User: How can a nanobody grip a site where exposed strand backbone and hydrophobic side chains lie among lysines and arginines? The target is a bacterial RelE/ParE family toxin from a type II toxin-antitoxin system.

Target: MIYQVKITPFANRASKKFSPEVKKAAKAALKELAKNPYLGKELQAELSGFWSYKFLRYRIIFKADTQKKAVIVWAVGHRRDIYEAFGGHLLSLSSED

Starting nanobody: QVQLQESGGGLVQPGGSLRLSCAASGFTLDDYSMSWVRQAPGEGREWVSGINPFTDSTDYADSVKGRFTIARDNVKNTLYLLMDSLKSDDTAVYYCAKASYSGSGGSLSDIDSWGQGTQVTVSS

In silico complex, binder last:
Amino acid sequence: MIYQVKITPFANRASKKFSPEVKKAAKAALKELAKNPYLGKELQAELSGFWSYKFLRYRIIFKADTQKKAVIVWAVGHRRDIYEAFGGHLLSLSSED
Amino acid sequence: QVQLQESGGGLVQPGGSLRLSCAASGFTLDDYSMSWVRQAPGEGREWVSGINPFTDSTDYADSVKGRFTIARDNVKNTLYLLMDSLKSDDTAVYYCAKASYSGSGGSLSDIDSWGQGTQVTVSS
Repeated sequence: MIYQVKITPFANRASKKFSPEVKKAAKAALKELAKNPYLGKELQAELSGFWSYKFLRYRIIFKADTQKKAVIVWAVGHRRDIYEAFGGHLLSLSSED
Repeated sequence: QVQLQESGGGLVQPGGSLRLSCAASGFTLDDYSMSWVRQAPGEGREWVSGINPFTDSTDYADSVKGRFTIARDNVKNTLYLLMDSLKSDDTAVYYCAKASYSGSGGSLSDIDSWGQGTQVTVSS
């Protein structure tokens, strides 16, 4: 079963800075997740409910919606920065209803 | 407030050309998948073309491939549809449409905002 890939504005903006090599790898990683969203690793603590998928030295943070057959990419970025950046982004969202 | 304003429609002869514009406000155009969707009299809405800002790819309905070109200007926050070799079958109201996300697919169900539409009429 192939899942549709949907990318949040936060993830999309982060990808604009990728080199062509990194962007190509990101596209390939998303094709793999579309085939099987369980290839990632489930995250813990404040990121509970999200999953992470590794490509190169980068990570995709996502959720799968099995009812709508969609993989929602919430963040993408270098492994060094992604979890702190996304954690901060989530805190800014939770101050809204 | 999200707003989409189409312009550039009109009456044109078969074989003619038009450029449609869609000025966007209230959001950054390059953050979302954008589409042109058309509706002929008495018919449902038909997805025509889309642009995916994540992959920088464009896609087209088979009926318009080779004749239409979707483009964007991120500085002006404006989406375009360049229409060449127009046929009577292209007569429709053309809508600019914003998806909730960027990503693959020409699904109308992901569209969360529509413009008012601009009429294109192709007749001799």

Expert: It has to match charge, shape and hydrogen bonding together. All structures here are model-generated, and binding effects are predicted by scoring them, not measured. Numbering is sequential along each chain, and mutations are always in the binder.

Initially, binder D30, D31, D56 and D110 form salt bridges with target K16, R13, K23 and K6, respectively. F54 in the binder's CDR2 loop rests against target I7, S15 and L30. In CDR3, Y101 lies against target K6, I7, T8 and I72, while binder S102 and S104 pair with the target strand's backbone.

User: What happens with D to G at position 31 and S to R at position 102?

Expert: Predicted affinity is much lower. In the parent sequence, the best design so far, D31 in CDR1 pairs with target R13, and S102 in CDR3 hydrogen-bonds to target I7. The variant has no reliable pose, and neither mutation can be blamed separately.

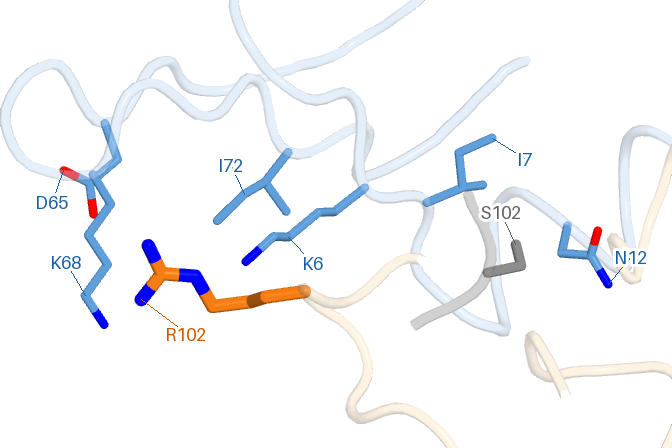
S to R at position 102, overlaid on the parent's pose, with the old side chain gray, the new one orange and target residues, including I7 and N12, blue. Only one of the repeated predictions is pictured each time, with dashes for its possible hydrogen bonds; the discussion ignores those that don't recur across predictions.

User: And D to Y at position 30?

Expert: The predicted effect is negative. This CDR1 aspartate makes a salt bridge with target K16 and a backbone hydrogen bond with target N12. Tyrosine's placement is uncertain, but losing the negative charge is a plausible cause.

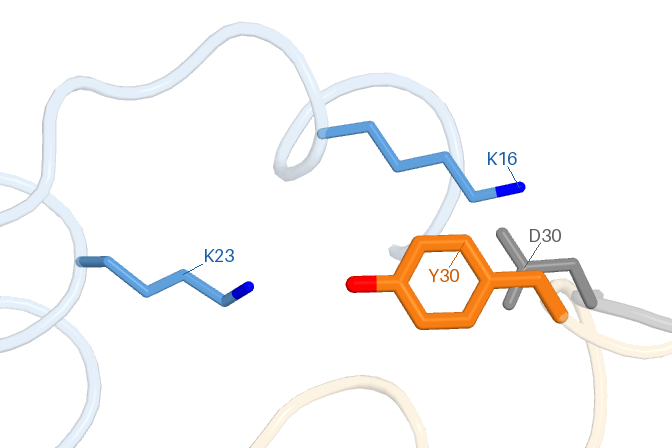
D to Y at position 30, with target K16 and K23.

User: What about F to E at position 54 with Y to F at position 101?

Expert: The pair is far inferior by the score, with no dependable pose. It puts a charge where the binder meets hydrophobic target I7 and L30, and removes the hydroxyl from the ring lying on the target strand. Either could contribute.

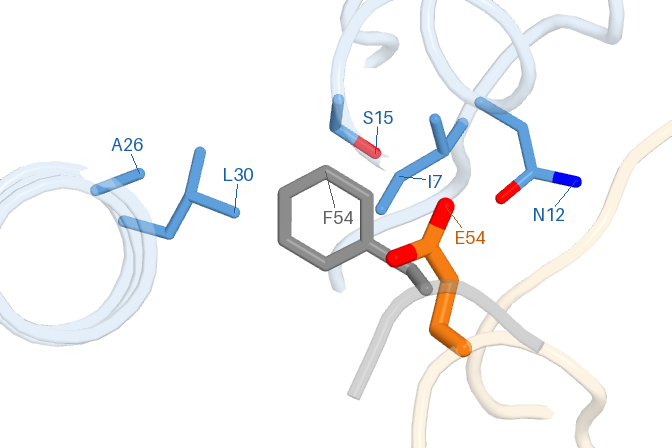
F to E at position 54, with target I7, S15 and L30.

User: How does S to V at position 102 fare?

Expert: Predicted affinity is about the same. Valine keeps the backbone pairing with target I7 and replaces serine's additional hydrogen bond with packing against target I7 and N12, while CDR2 contacts shift. The trade appears even, and the parent sequence stays.

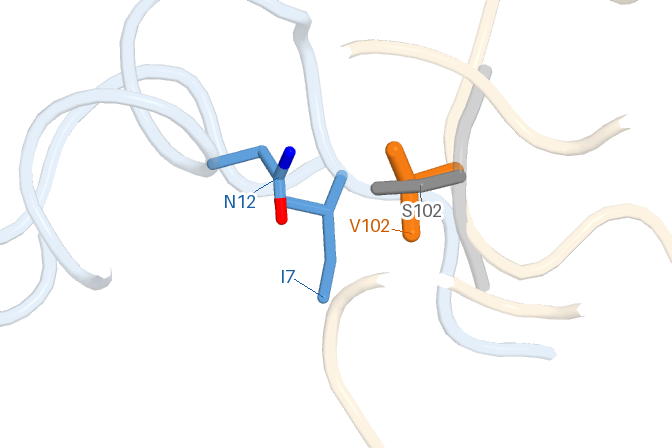
S to V at position 102, with target I7 and N12.

User: And S to R at position 100?

Expert: The predicted effect is neutral, so the mutation is not kept. This CDR3 serine has no steady target contact, and arginine only grazes target P9. Elsewhere, binder F54 gains contact with target K23, while binder S104 loses its backbone bond to target V5.

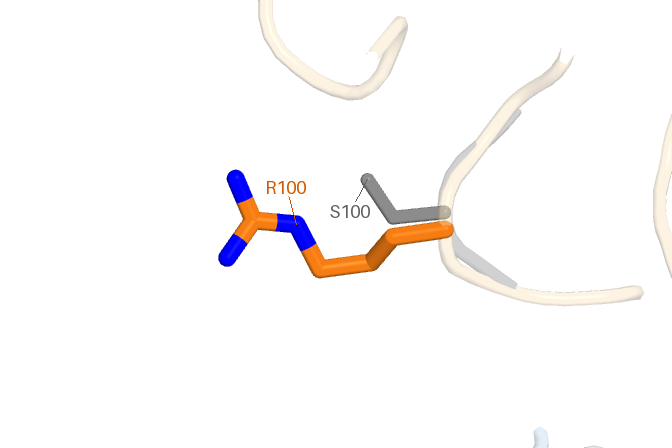
S to R at position 100, with no target residue near enough to draw.

User: What does F to V at position 54 do?

Expert: Predicted affinity is lower. The variant cannot be placed reliably, but valine is probably too short to cover target I7, S15 and L30 as the ring does.

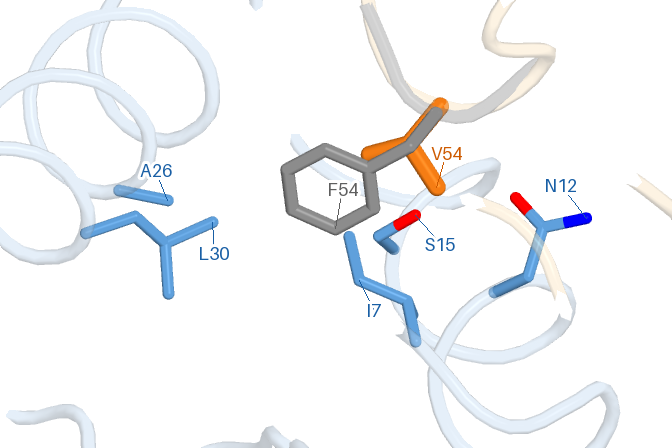
F to V at position 54, with target I7, S15 and L30.

User: What about D to Y at position 31 with D to L at position 56?

Expert: The predicted effect is strongly negative. These aspartates pair with target R13 and K23, and neither replacement can form a salt bridge. Lost charge pairing is a reasonable inference, though the pose is unresolved and each mutation's share unknown.

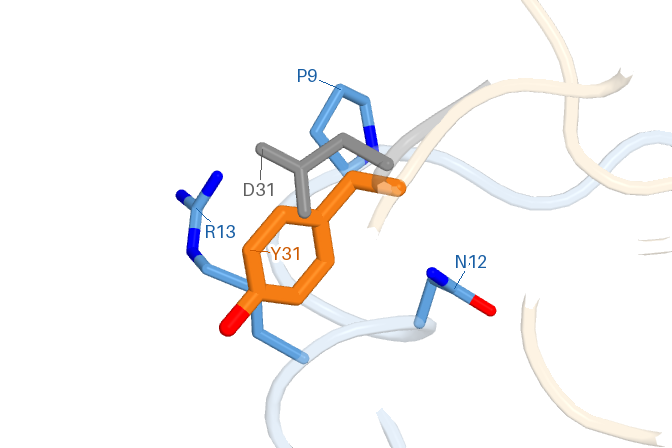
D to Y at position 31, overlaid on the parent's pose, with target P9, N12 and R13.

User: And T to D at position 55?

Expert: Predicted affinity is higher. Threonine in CDR2 touches target K27 and makes a backbone hydrogen bond with it. Aspartate keeps the packing and forms a salt bridge instead, which likely suits the lysine's positive charge better. D55 joins the parent sequence.

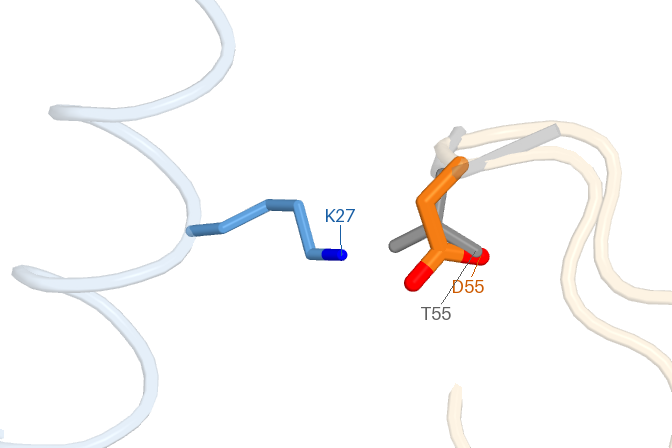
T to D at position 55, with target K27.

User: What comes of S to R at position 100 with G to L at position 103?

Expert: This variant is far superior by the score, and both mutations carry forward. Position 100 still only brushes target P9. Where glycine hardly reaches target V5, leucine packs against target V5 and I7 and pairs with the latter's backbone. Binder S102 gains contact with target N12, although binder D30, D31 and F54 each give up a contact.

The new packing, and arginine's earlier neutral result, suggest that leucine matters more, but this round does not isolate it.

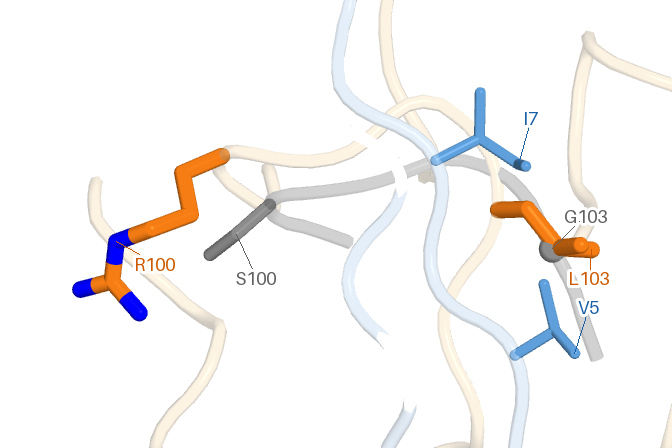
G to L at position 103 and S to R at position 100, with target V5 and I7.

User: How about Y to R at position 32?

Expert: The predicted effect is positive, and R32 enters the parent sequence. Both side chains at this CDR1 position rest on target P9, so the direct contacts do not explain the gain. Binder D30 recovers its backbone hydrogen bond with target N12, which may help.

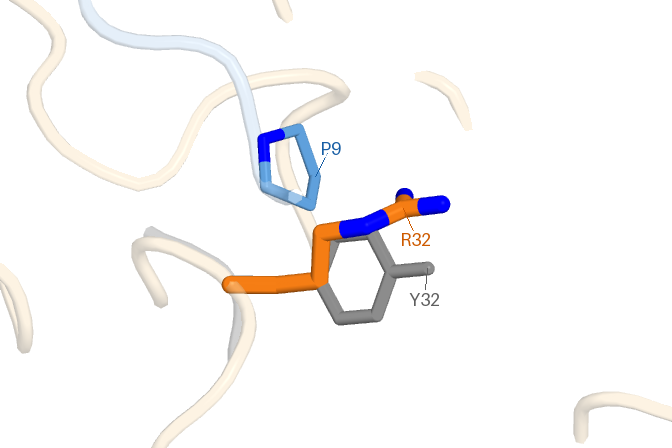
Y to R at position 32, with target P9.

User: And Y to R at position 101?

Expert: Predicted affinity is far lower. Tyrosine spans target K6, I7, T8 and I72, whereas arginine yields no trustworthy pose. It probably lacks the ring's packing surface, and would bring a positive charge near target K6.

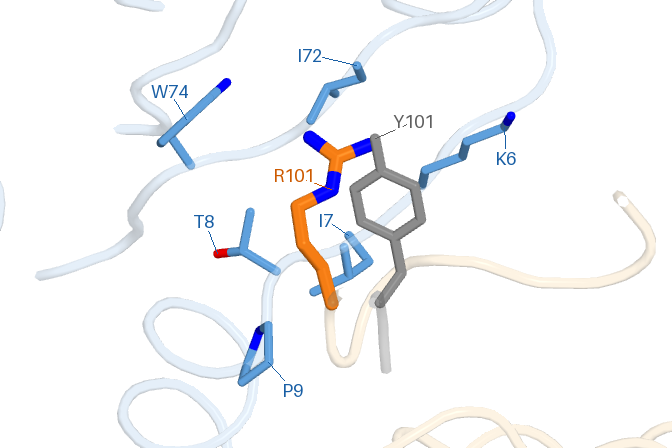
Y to R at position 101, overlaid on the parent's pose, with target K6, I7, T8 and I72.

User: What happens with S to Y at position 102?

Expert: It is far inferior by the score. Tyrosine keeps the backbone bond to target I7 and the contact with target N12, adding packing on the former and a hydrogen bond to the latter. However, binder F54 loses target I7 and L30, and binder D30 loses its bond to target N12. The bulky ring seems to gain contacts at its neighbors' expense.

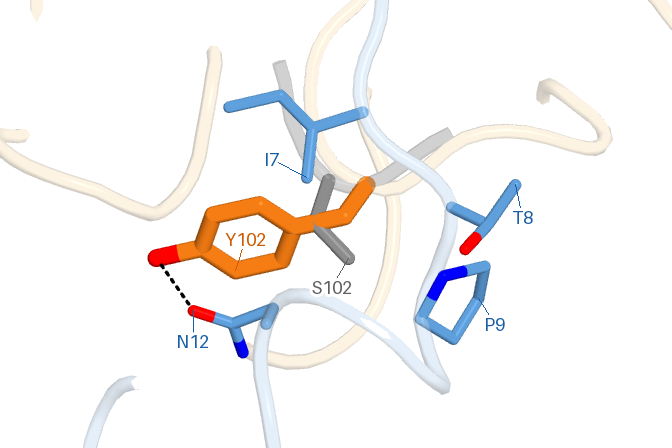
S to Y at position 102, with target I7, T8, P9 and N12.

User: And Y to I at position 101?

Expert: The predicted effect is strongly negative. No clear pose emerges, but hydrophobicity alone appears insufficient: branched isoleucine is unlikely to reproduce the flat ring's coverage of the target strands.

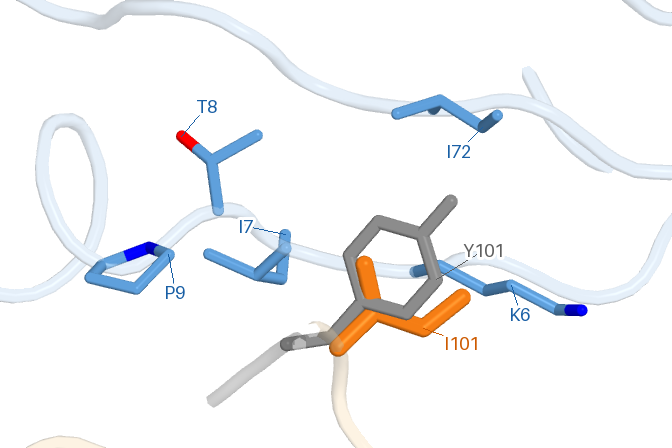
Y to I at position 101, overlaid on the parent's pose, with target K6, I7, T8 and I72.

User: What if F to V at position 54 accompanies Y to I at position 101?

Expert: Predicted affinity is again much lower. Both rings that contact target I7 are gone, and the binding geometry is uncertain. Each mutation is unfavorable alone, and there is no sign that they compensate for one another.

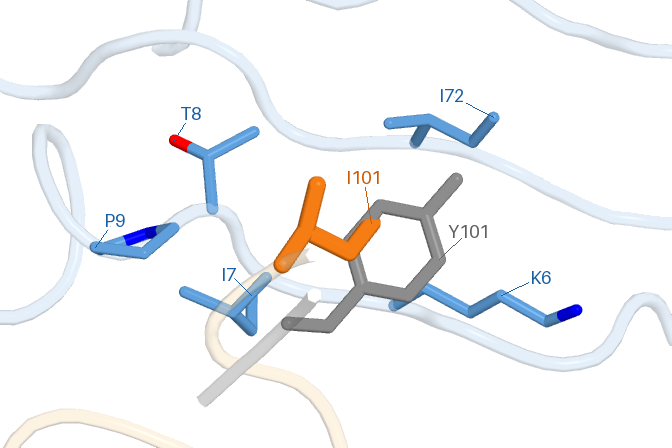
Y to I at position 101 in the double mutant, overlaid on the parent's pose, with target K6, I7 and I72.

User: How does L to S at position 103 fare?

Expert: It is inferior by the score. Serine touches target K6 but gives up leucine's packing on target V5 and I7 and its backbone bond. Binder D31 and F54 regain some contacts, apparently too little to compensate. This single mutation supports a contribution from leucine itself.

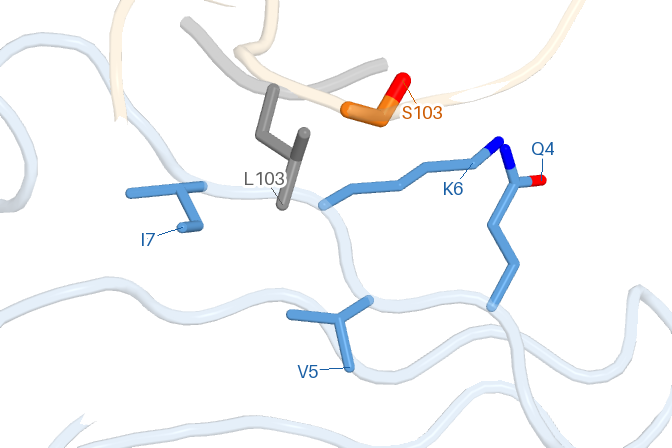
L to S at position 103, with target Q4, V5, K6 and I7.

User: What about F to S at position 54 with Y to W at position 101?

Expert: Together they give much lower predicted affinity. Tryptophan contacts the same target residues as tyrosine, while serine loses target L30 and only skims target I7 and N12. That points toward position 54, although tryptophan's own effect remains unknown.

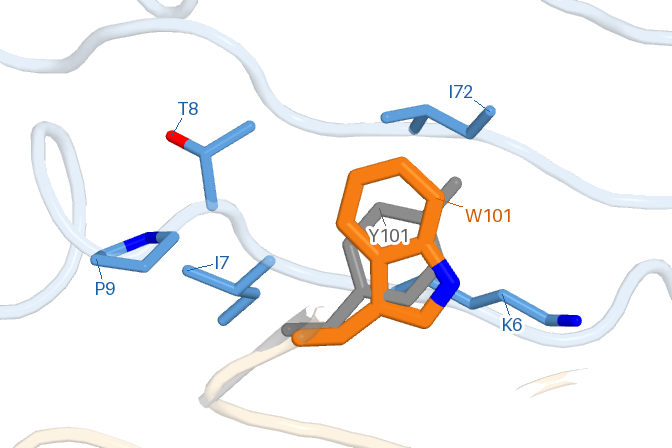
Y to W at position 101, with target K6, I7, T8 and I72.

User: And S to W at position 102?

Expert: The predicted effect is sharply negative. Serine sits against target N12 while pairing with the backbone of target I7. Tryptophan gives no settled pose and is plausibly too large for that space.

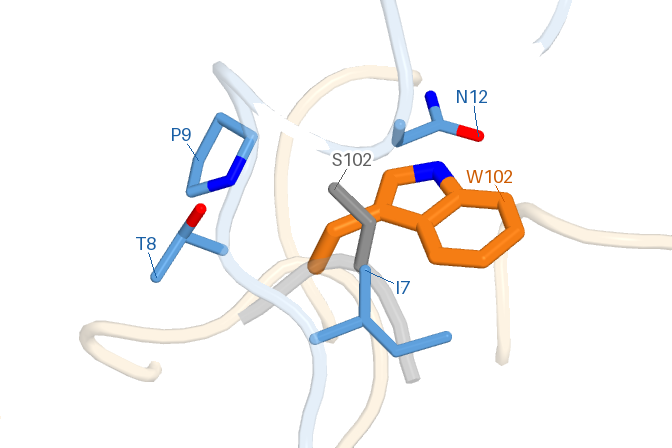
S to W at position 102, with target I7, T8, P9 and N12.

User: What does S to Q at position 102 do?

Expert: Glutamine is also far inferior by the score. Its contacts cannot be assigned, but being polar like serine is evidently not enough beside target I7 and N12. Since valine is tolerated in an earlier parent sequence, compactness may matter more.

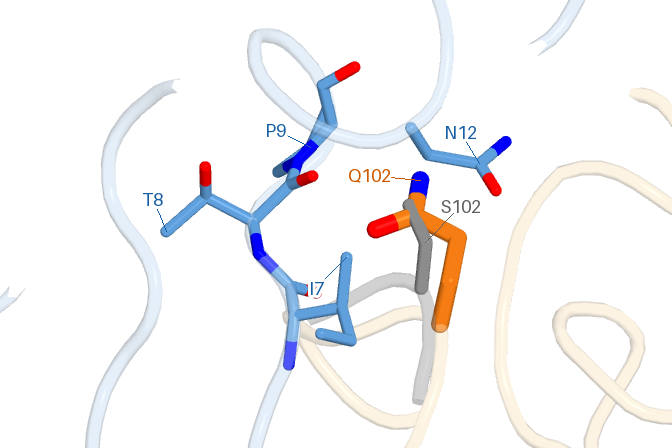
S to Q at position 102, with target I7, T8, P9 and N12.

User: And F to L at position 54?

Expert: Predicted affinity is far lower. Phenylalanine lies against target I7 and L30, whereas leucine makes only glancing contact with target I7, N12 and S15. The patch seems to need the ring's reach and shape.

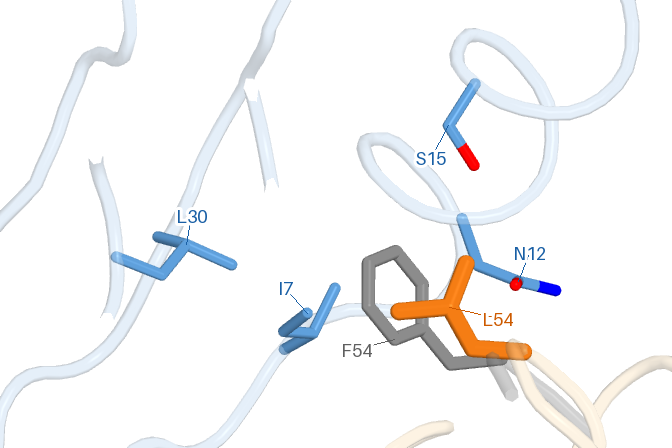
F to L at position 54, with target I7, N12, S15 and L30.

User: Which design comes out best overall?

Expert: The one carrying R32, D55, R100 and L103. Its predicted affinity is far higher than the starting nanobody's, and its interface is modelled with confidence.

Final sequence: QVQLQESGGGLVQPGGSLRLSCAASGFTLDDRSMSWVRQAPGEGREWVSGINPFDDSTDYADSVKGRFTIARDNVKNTLYLLMDSLKSDDTAVYYCAKARYSLSGGSLSDIDSWGQGTQVTVSS

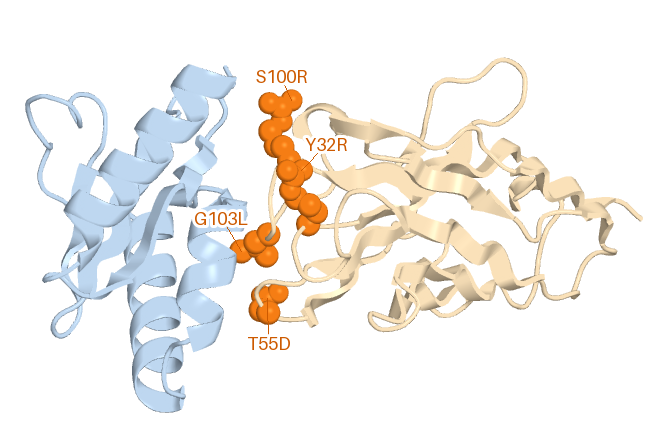
The whole final complex, with the target pale blue, the binder pale orange and side chains that differ from the start as orange spheres.

User: So what does this target want from a binder?

Expert: The predictions favor hydrophobic packing around target I7, supplied by aromatic rings at binder positions 54 and 101, best represented by F and Y, and leucine at 103. Binder positions 102 and 103 pair with the target strand's backbone, and 102 does best with a compact side chain such as serine.

Around that center, they favor acids facing the target's positive charges: binder D30, D31 and D110 opposite target K16, R13 and K6. Aspartate is also preferred at 55, though its salt bridge with target K27 is not among the final model's clear contacts. Arginine is favored at 32, beside target P9, for less obvious reasons.

The predictions argue against replacing either ring with a nonaromatic side chain, stripping away the acids, or putting a long or bulky residue at 102, even one that adds contacts of its own.